# Side-chain changes in a nanobody against a YlxR domain

The target was a bacterial YlxR domain-containing protein.

Target sequence: MRVVWERSIYGGNGRVPCIVCGGWAAPIPKKGQQVLLAVVYNDRGQIYGEICRSCLSLGPKGIKEYLRERIARLRRQLQDLEELERGEVQLPTLEQELSAYLD

Starting nanobody sequence: QVQLVETGGGLVQPGGSLRLSCTASGFTFSNYYMHWVRQAPGKGLEWLSGISSDGGNTFYADSVKGRFTISRDNAKNTLYLQMNSLQPDDTAVYFCAKAHGLYGSLLIDYWGQGTQVTVSS

Folding the sequences together gives this model.
Amino acid sequence: MRVVWERSIYGGNGRVPCIVCGGWAAPIPKKGQQVLLAVVYNDRGQIYGEICRSCLSLGPKGIKEYLRERIARLRRQLQDLEELERGEVQLPTLEQELSAYLD
Amino acid sequence: QVQLVETGGGLVQPGGSLRLSCTASGFTFSNYYMHWVRQAPGKGLEWLSGISSDGGNTFYADSVKGRFTISRDNAKNTLYLQMNSLQPDDTAVYFCAKAHGLYGSLLIDYWGQGTQVTVSS
């Protein structure tokens, strides 16, 4: 991935998810009305998204390590959701809920 | 061909409400973050609000937080902006904007022709 500082054509304090950590990427104010965005490009020059300052400060090795760990977490979550989706859904009855309160 | 068509602008008294709509075509609407921006007379563009592709996350500029509500209907390829408690300073052309990037960006790739909102006593 390639990170480039881009200038927005509008002012404001918007934000988007950080592509690395999933936290908030916010623009950096510049003198005047423009803001700076840390934009993430793939090897084909397509824009994937934006990166937050905390992830930028990790450096190249830190970013790769963070991505590896996040990918592993997301894969585990996907497997868990697929397991839930394949199984039956059984919801408690009102009586079962009341019994839990009285226990 | 990407098209964004804004509707619902008009003249309203201070304290009034308007609902803007934006009908999208020429791309898979449900894959992209969408934004509202505005331009007041003689001023630059101002980002107002954004919404994630599934509508689960919404974001607002401080100037409109609590007064404006962004929403989307992916089945109708339509983006909305509910504007309440309008003031004369809200007078502007309002644009629906398609973001660049697959996973959200503040870089705007397309916008519509805009719809005029005028708040006047």

All structures and binding changes described here were predicted by computation, and none was observed in an experiment.

## H100K

Compared with the starting nanobody, the H100K variant was predicted to bind tighter. In the binder's CDR3, H100 (numbered sequentially along the chain) had rested against target I47, and K100 did the same, while binder I108 drew away from target Y10. The flexible hydrocarbon stem of lysine may have suited I47 better than a rigid ring, but the contacts did not establish a cause. This variant became the template, the design on which further mutations were made.

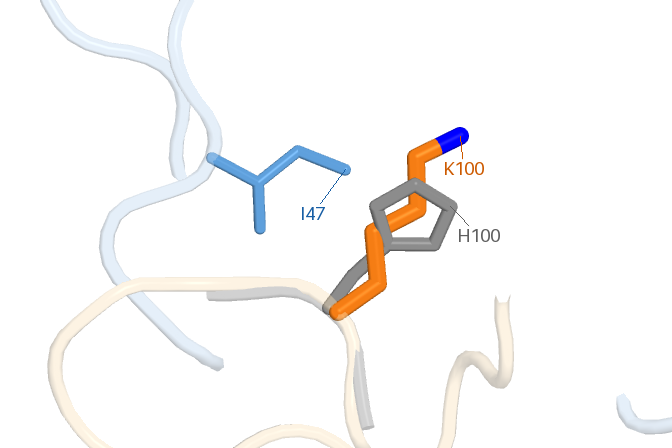
H100K beside target I47, with the old side chain in gray, the new one in orange and the target in blue. Only one of the repeated predictions is pictured each time, with dashes for its possible hydrogen bonds; the text follows the consensus of the predictions, so the two can differ.

## L106V

Swapping in L106V gave a weaker predicted binder than the template. CDR3 residue L106 had nestled among target Y10, G14, R15, V16, P27 and L37, with backbone hydrogen bonds to Y10 and E50. Valine retained only the packing with Y10 and L37 and the bond to E50. The pose also shifted: in the binder's framework, V37 moved from target Y10 to I9, and W47 from target N13 and G14 to G11 and G12. Valine was probably too short to span this largely nonpolar site, and leucine was kept.

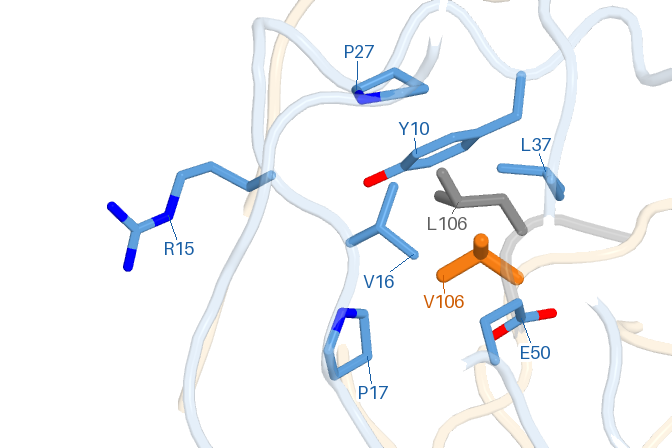
L106V among target Y10, R15, V16, P27, L37 and E50.

## I108L

I108L seemed to leave the computed affinity about the same. In CDR3, I108 had only grazed target Y10, whereas leucine lay against it. Meanwhile, binder V37 lost its contact with Y10, and binder W111 its contact with target I9. The gain and the losses may have cancelled, and the template was unchanged.

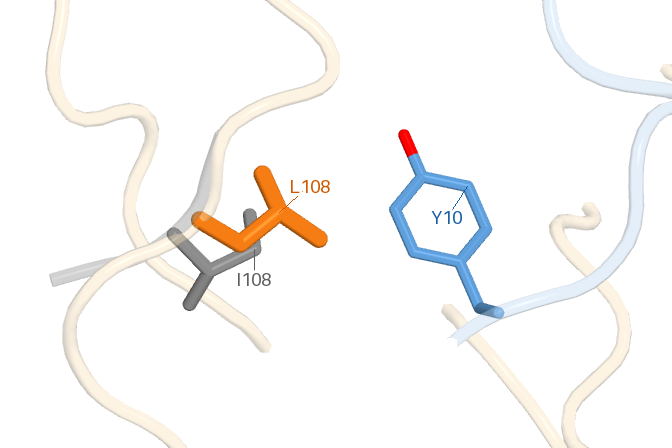
I108L next to target Y10.

## L106A

Once edited by L106A, the binder was expected to hold the target far less strongly. The variant could not be placed reliably, so its contacts were unknown. A lone methyl group presumably could not replace leucine's reach to target V16, P27 and L37. The mutation was dropped.

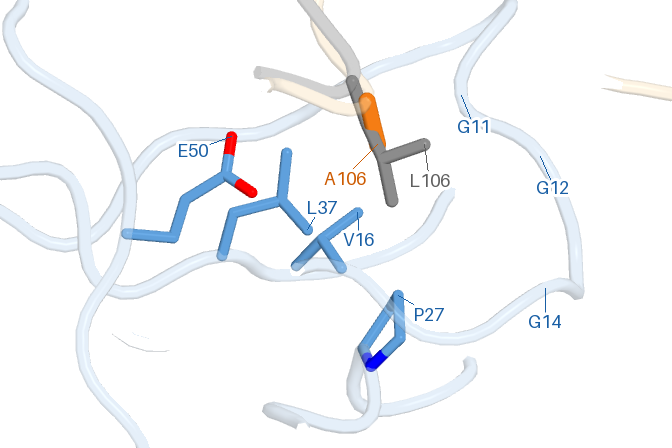
L106A with target G14, V16, P27, L37 and E50.

## Y33H

The Y33H variant and the template were predicted to bind about equally. At this CDR1 position, histidine met target P17 just as tyrosine had, suggesting that either ring could cover the proline. Elsewhere, binder I108 and W111 gained contact with target Y10 as binder V37 lost it, W111 left target I9, and binder L106 left target R15. With no net benefit, the mutation was not carried forward.

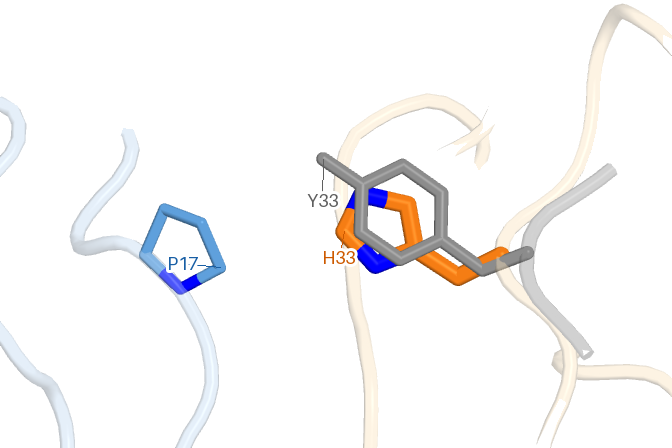
Y33H beside target P17.

## G104V

With G104V swapped in, the nanobody ended up a weaker binder in the model. G104 of CDR3 had lain just within reach of target V16, Y48, G49 and E50, and the valine variant yielded no dependable structure of the complex. Glycine takes little room and permits backbone angles that valine resists, and either property may have mattered. The template kept G104.

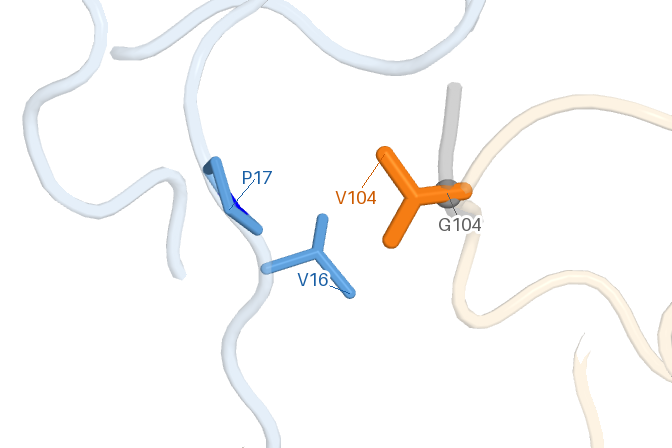
G104V near target V16 and P17.

## G101I

G101I appeared to diminish the predicted affinity sharply. This CDR3 glycine had made only glancing contact with target I47 and Y48. With isoleucine, the binding geometry was too uncertain to interpret. A bulky residue here might have disturbed the neighboring binder residues L102 and Y103, whose backbones paired with that stretch of the target. Glycine was retained.

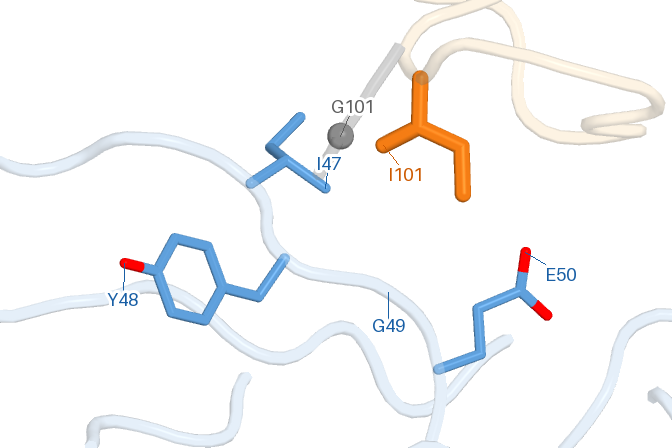
G101I alongside target I47, Y48, G49 and E50.

## Y33F

When the template was edited by Y33F, it was predicted to bind the target more strongly. Y33 had contacted target P17, whereas F33 reached both V16 and P17. Binder F59 also gained target V16 and binder W111 gained target Y10, although binder L106 lost target R15. Since the polar ring of histidine had brought no benefit, a plausible reading was that this nonpolar patch preferred a ring with no polar group. The template now carried H100K/Y33F.

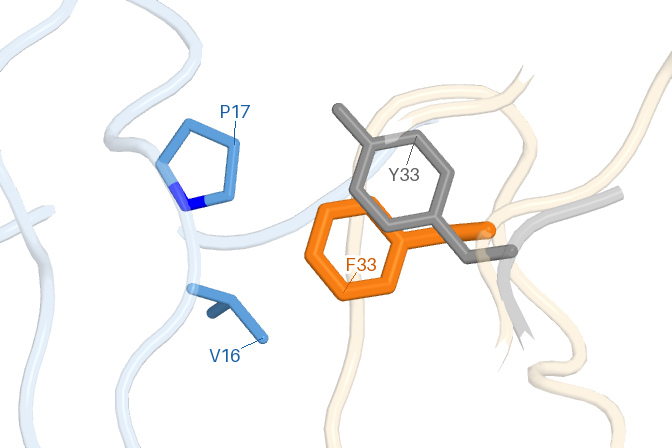
Y33F with target V16 and P17.

## G101Y

Set against the new template, the G101Y variant bound far more weakly in the prediction. Glycine had skirted target I47 and Y48, but no trustworthy arrangement emerged for tyrosine. An aromatic and a branched aliphatic side chain had now both been costly, suggesting that this part of CDR3 needed the smallness or flexibility of glycine. G101 stayed.

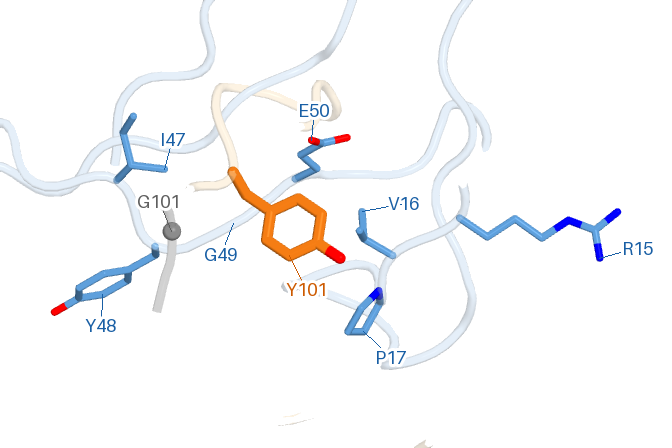
G101Y laid onto the template's pose, with target R15 to P17 and I47 to E50.

## L106A with F33 present

Introducing L106A into the updated template again produced a much weaker predicted binder. Leucine had contacted target Y10, G14, V16, P27 and L37 and made a backbone hydrogen bond to E50, while the alanine variant had no well-defined position on the target. F33 evidently could not compensate for the missing leucine, and the template stood.

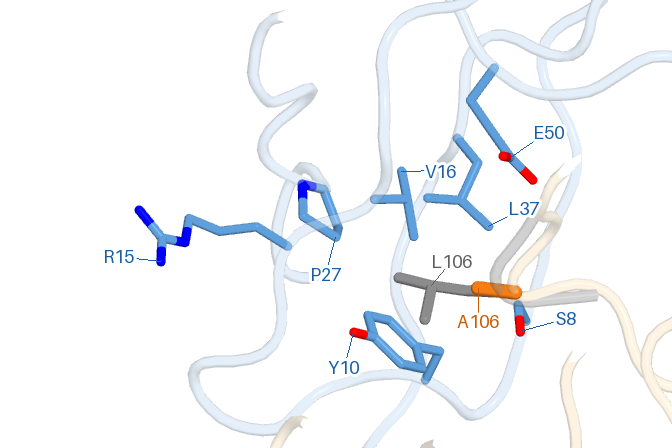
L106A among target S8, Y10, V16, P27, L37 and E50.

## L102W

L102W seemed to lower the modelled affinity. L102 of CDR3 had formed backbone-to-backbone hydrogen bonds with target I47 and Y48 and leaned against Y48. Tryptophan kept the packing and the bond to I47 but lost the bond to Y48, and binder F59 parted from target V16. The large indole may have pulled the loop out of alignment with the target strand. The mutation was set aside.

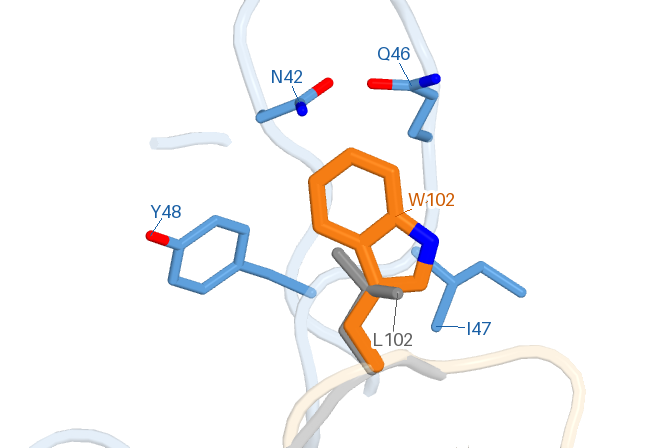
L102W near target N42, Q46, I47 and Y48.

## L106I

Edited by L106I, the binder was expected to bind far less strongly. No reliable complex was obtained to show what became of leucine's contacts with target Y10, G14, V16, P27 and L37. Isoleucine matches leucine in size but, like valine, branches next to the backbone. The site therefore appeared to select for shape as well as nonpolar bulk, and L106 remained.

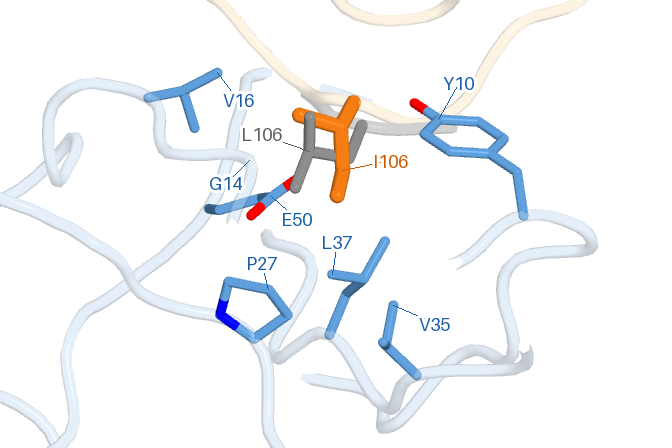
L106I with target Y10, G14, V16, P27, V35 and L37.

## I108V

Relative to the template, the I108V variant was computed to bind tighter. In this template I108 lay against target Y10, whereas the shorter valine only brushed I9 and Y10. No new packing explained the gain, although removing one carbon may have eased crowding around Y10, which several binder residues shared. The template became H100K/Y33F/I108V.

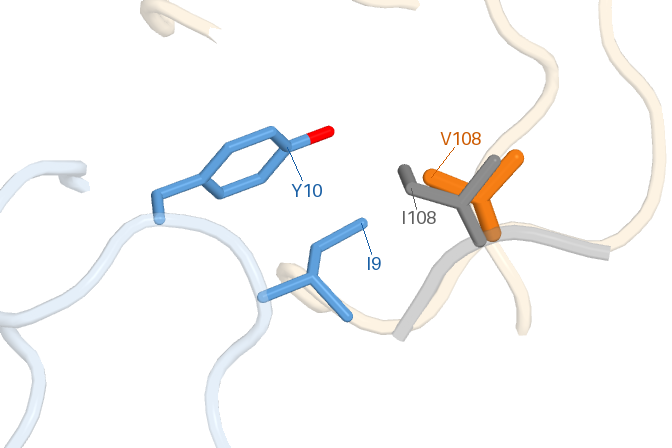
I108V beside target I9 and Y10.

## F59Y

Swapping in F59Y left the nanobody predicted to bind much like the template. F59 of CDR2 had covered target R15, V16, P17 and W24, and tyrosine kept all but V16. The shared aromatic ring probably did most of the work, with the hydroxyl merely tolerated. F59 was kept.

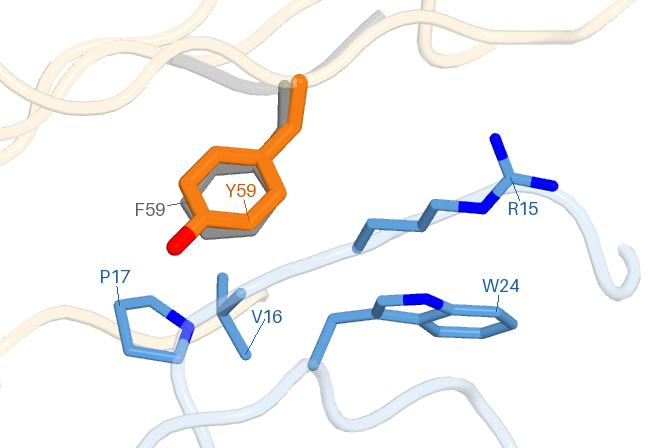
F59Y with target R15, V16, P17 and W24.

## L102E

L102E appeared to reduce the computed affinity. Leucine's backbone hydrogen bonds with target I47 and Y48 disappeared, leaving glutamate in only faint contact with I47. A carboxylate is costly to remove from water and may have been ill suited to these largely nonpolar neighbors. As with tryptophan, the decline accompanied a loss of backbone pairing, and leucine was retained.

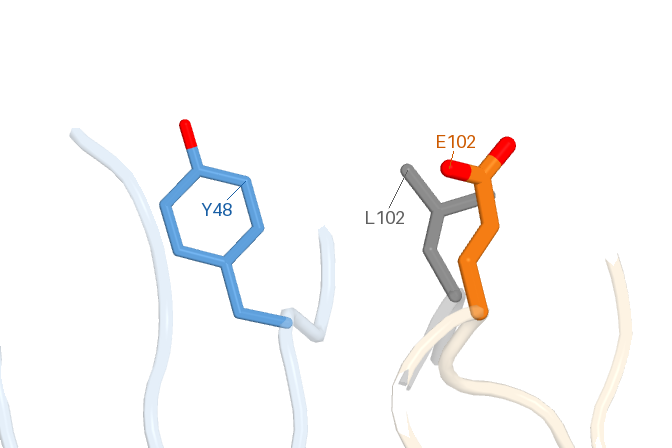
L102E next to target Y48.

## V108Y

With the V108Y mutation, the binder was predicted to bind the target much less strongly. Tyrosine pressed against target Y10, which valine had scarcely reached. Binder W47 gained a backbone hydrogen bond to target N13 but lost its packing with Y10, while binder F33 and F59 lost target V16 and R15, respectively. The large ring probably displaced more useful contacts, consistent with the order at this position: valine ahead of isoleucine and leucine, and tyrosine far behind. V108 stayed.

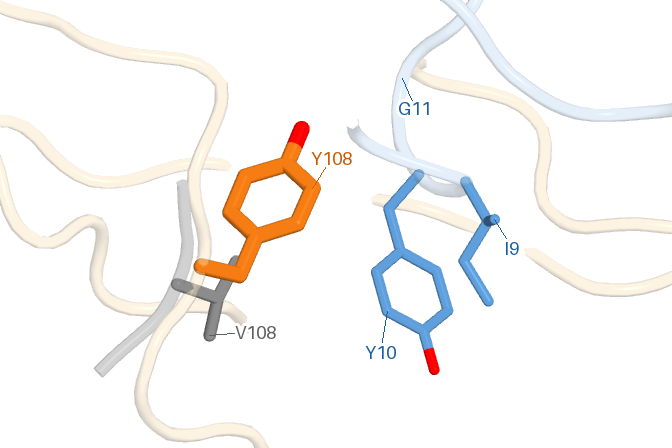
V108Y near target I9, Y10 and G11.

## Y33F/H100K/I108V

The best design overall carried Y33F/H100K/I108V. It was predicted to bind far better than the starting nanobody, although its interface was modelled with only moderate confidence.

Final nanobody sequence: QVQLVETGGGLVQPGGSLRLSCTASGFTFSNYFMHWVRQAPGKGLEWLSGISSDGGNTFYADSVKGRFTISRDNAKNTLYLQMNSLQPDDTAVYFCAKAKGLYGSLLVDYWGQGTQVTVSS

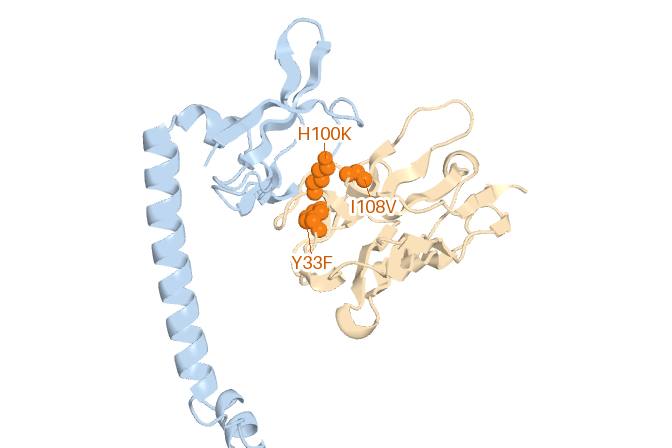
The final complex, with the target in pale blue, the binder in pale orange and the Y33F/H100K/I108V side chains as orange spheres.

The predictions favored an interface centered on the binder's CDR3. L102 and Y103 paired their backbones with the target around I47 and Y48, S105 hydrogen-bonded to target E50, and L107 lay against target E6, L37 and V39. Binder position 106 called for leucine, seated among target Y10, G14, V16, P27 and L37. Outside CDR3, binder framework residues V37, L45, W47 and W111 gathered around target Y10, while binder F33 and F59 covered target V16 and P17.

Among the binder side chains tried, the predictions preferred a nonpolar ring at 33, lysine over histidine at 100 and the small valine at 108, and they accepted phenylalanine or tyrosine at 59. They disfavored bulk in place of G101 or G104, a very large or acidic residue at 102, a shorter or β-branched residue at 106, and a large ring at 108.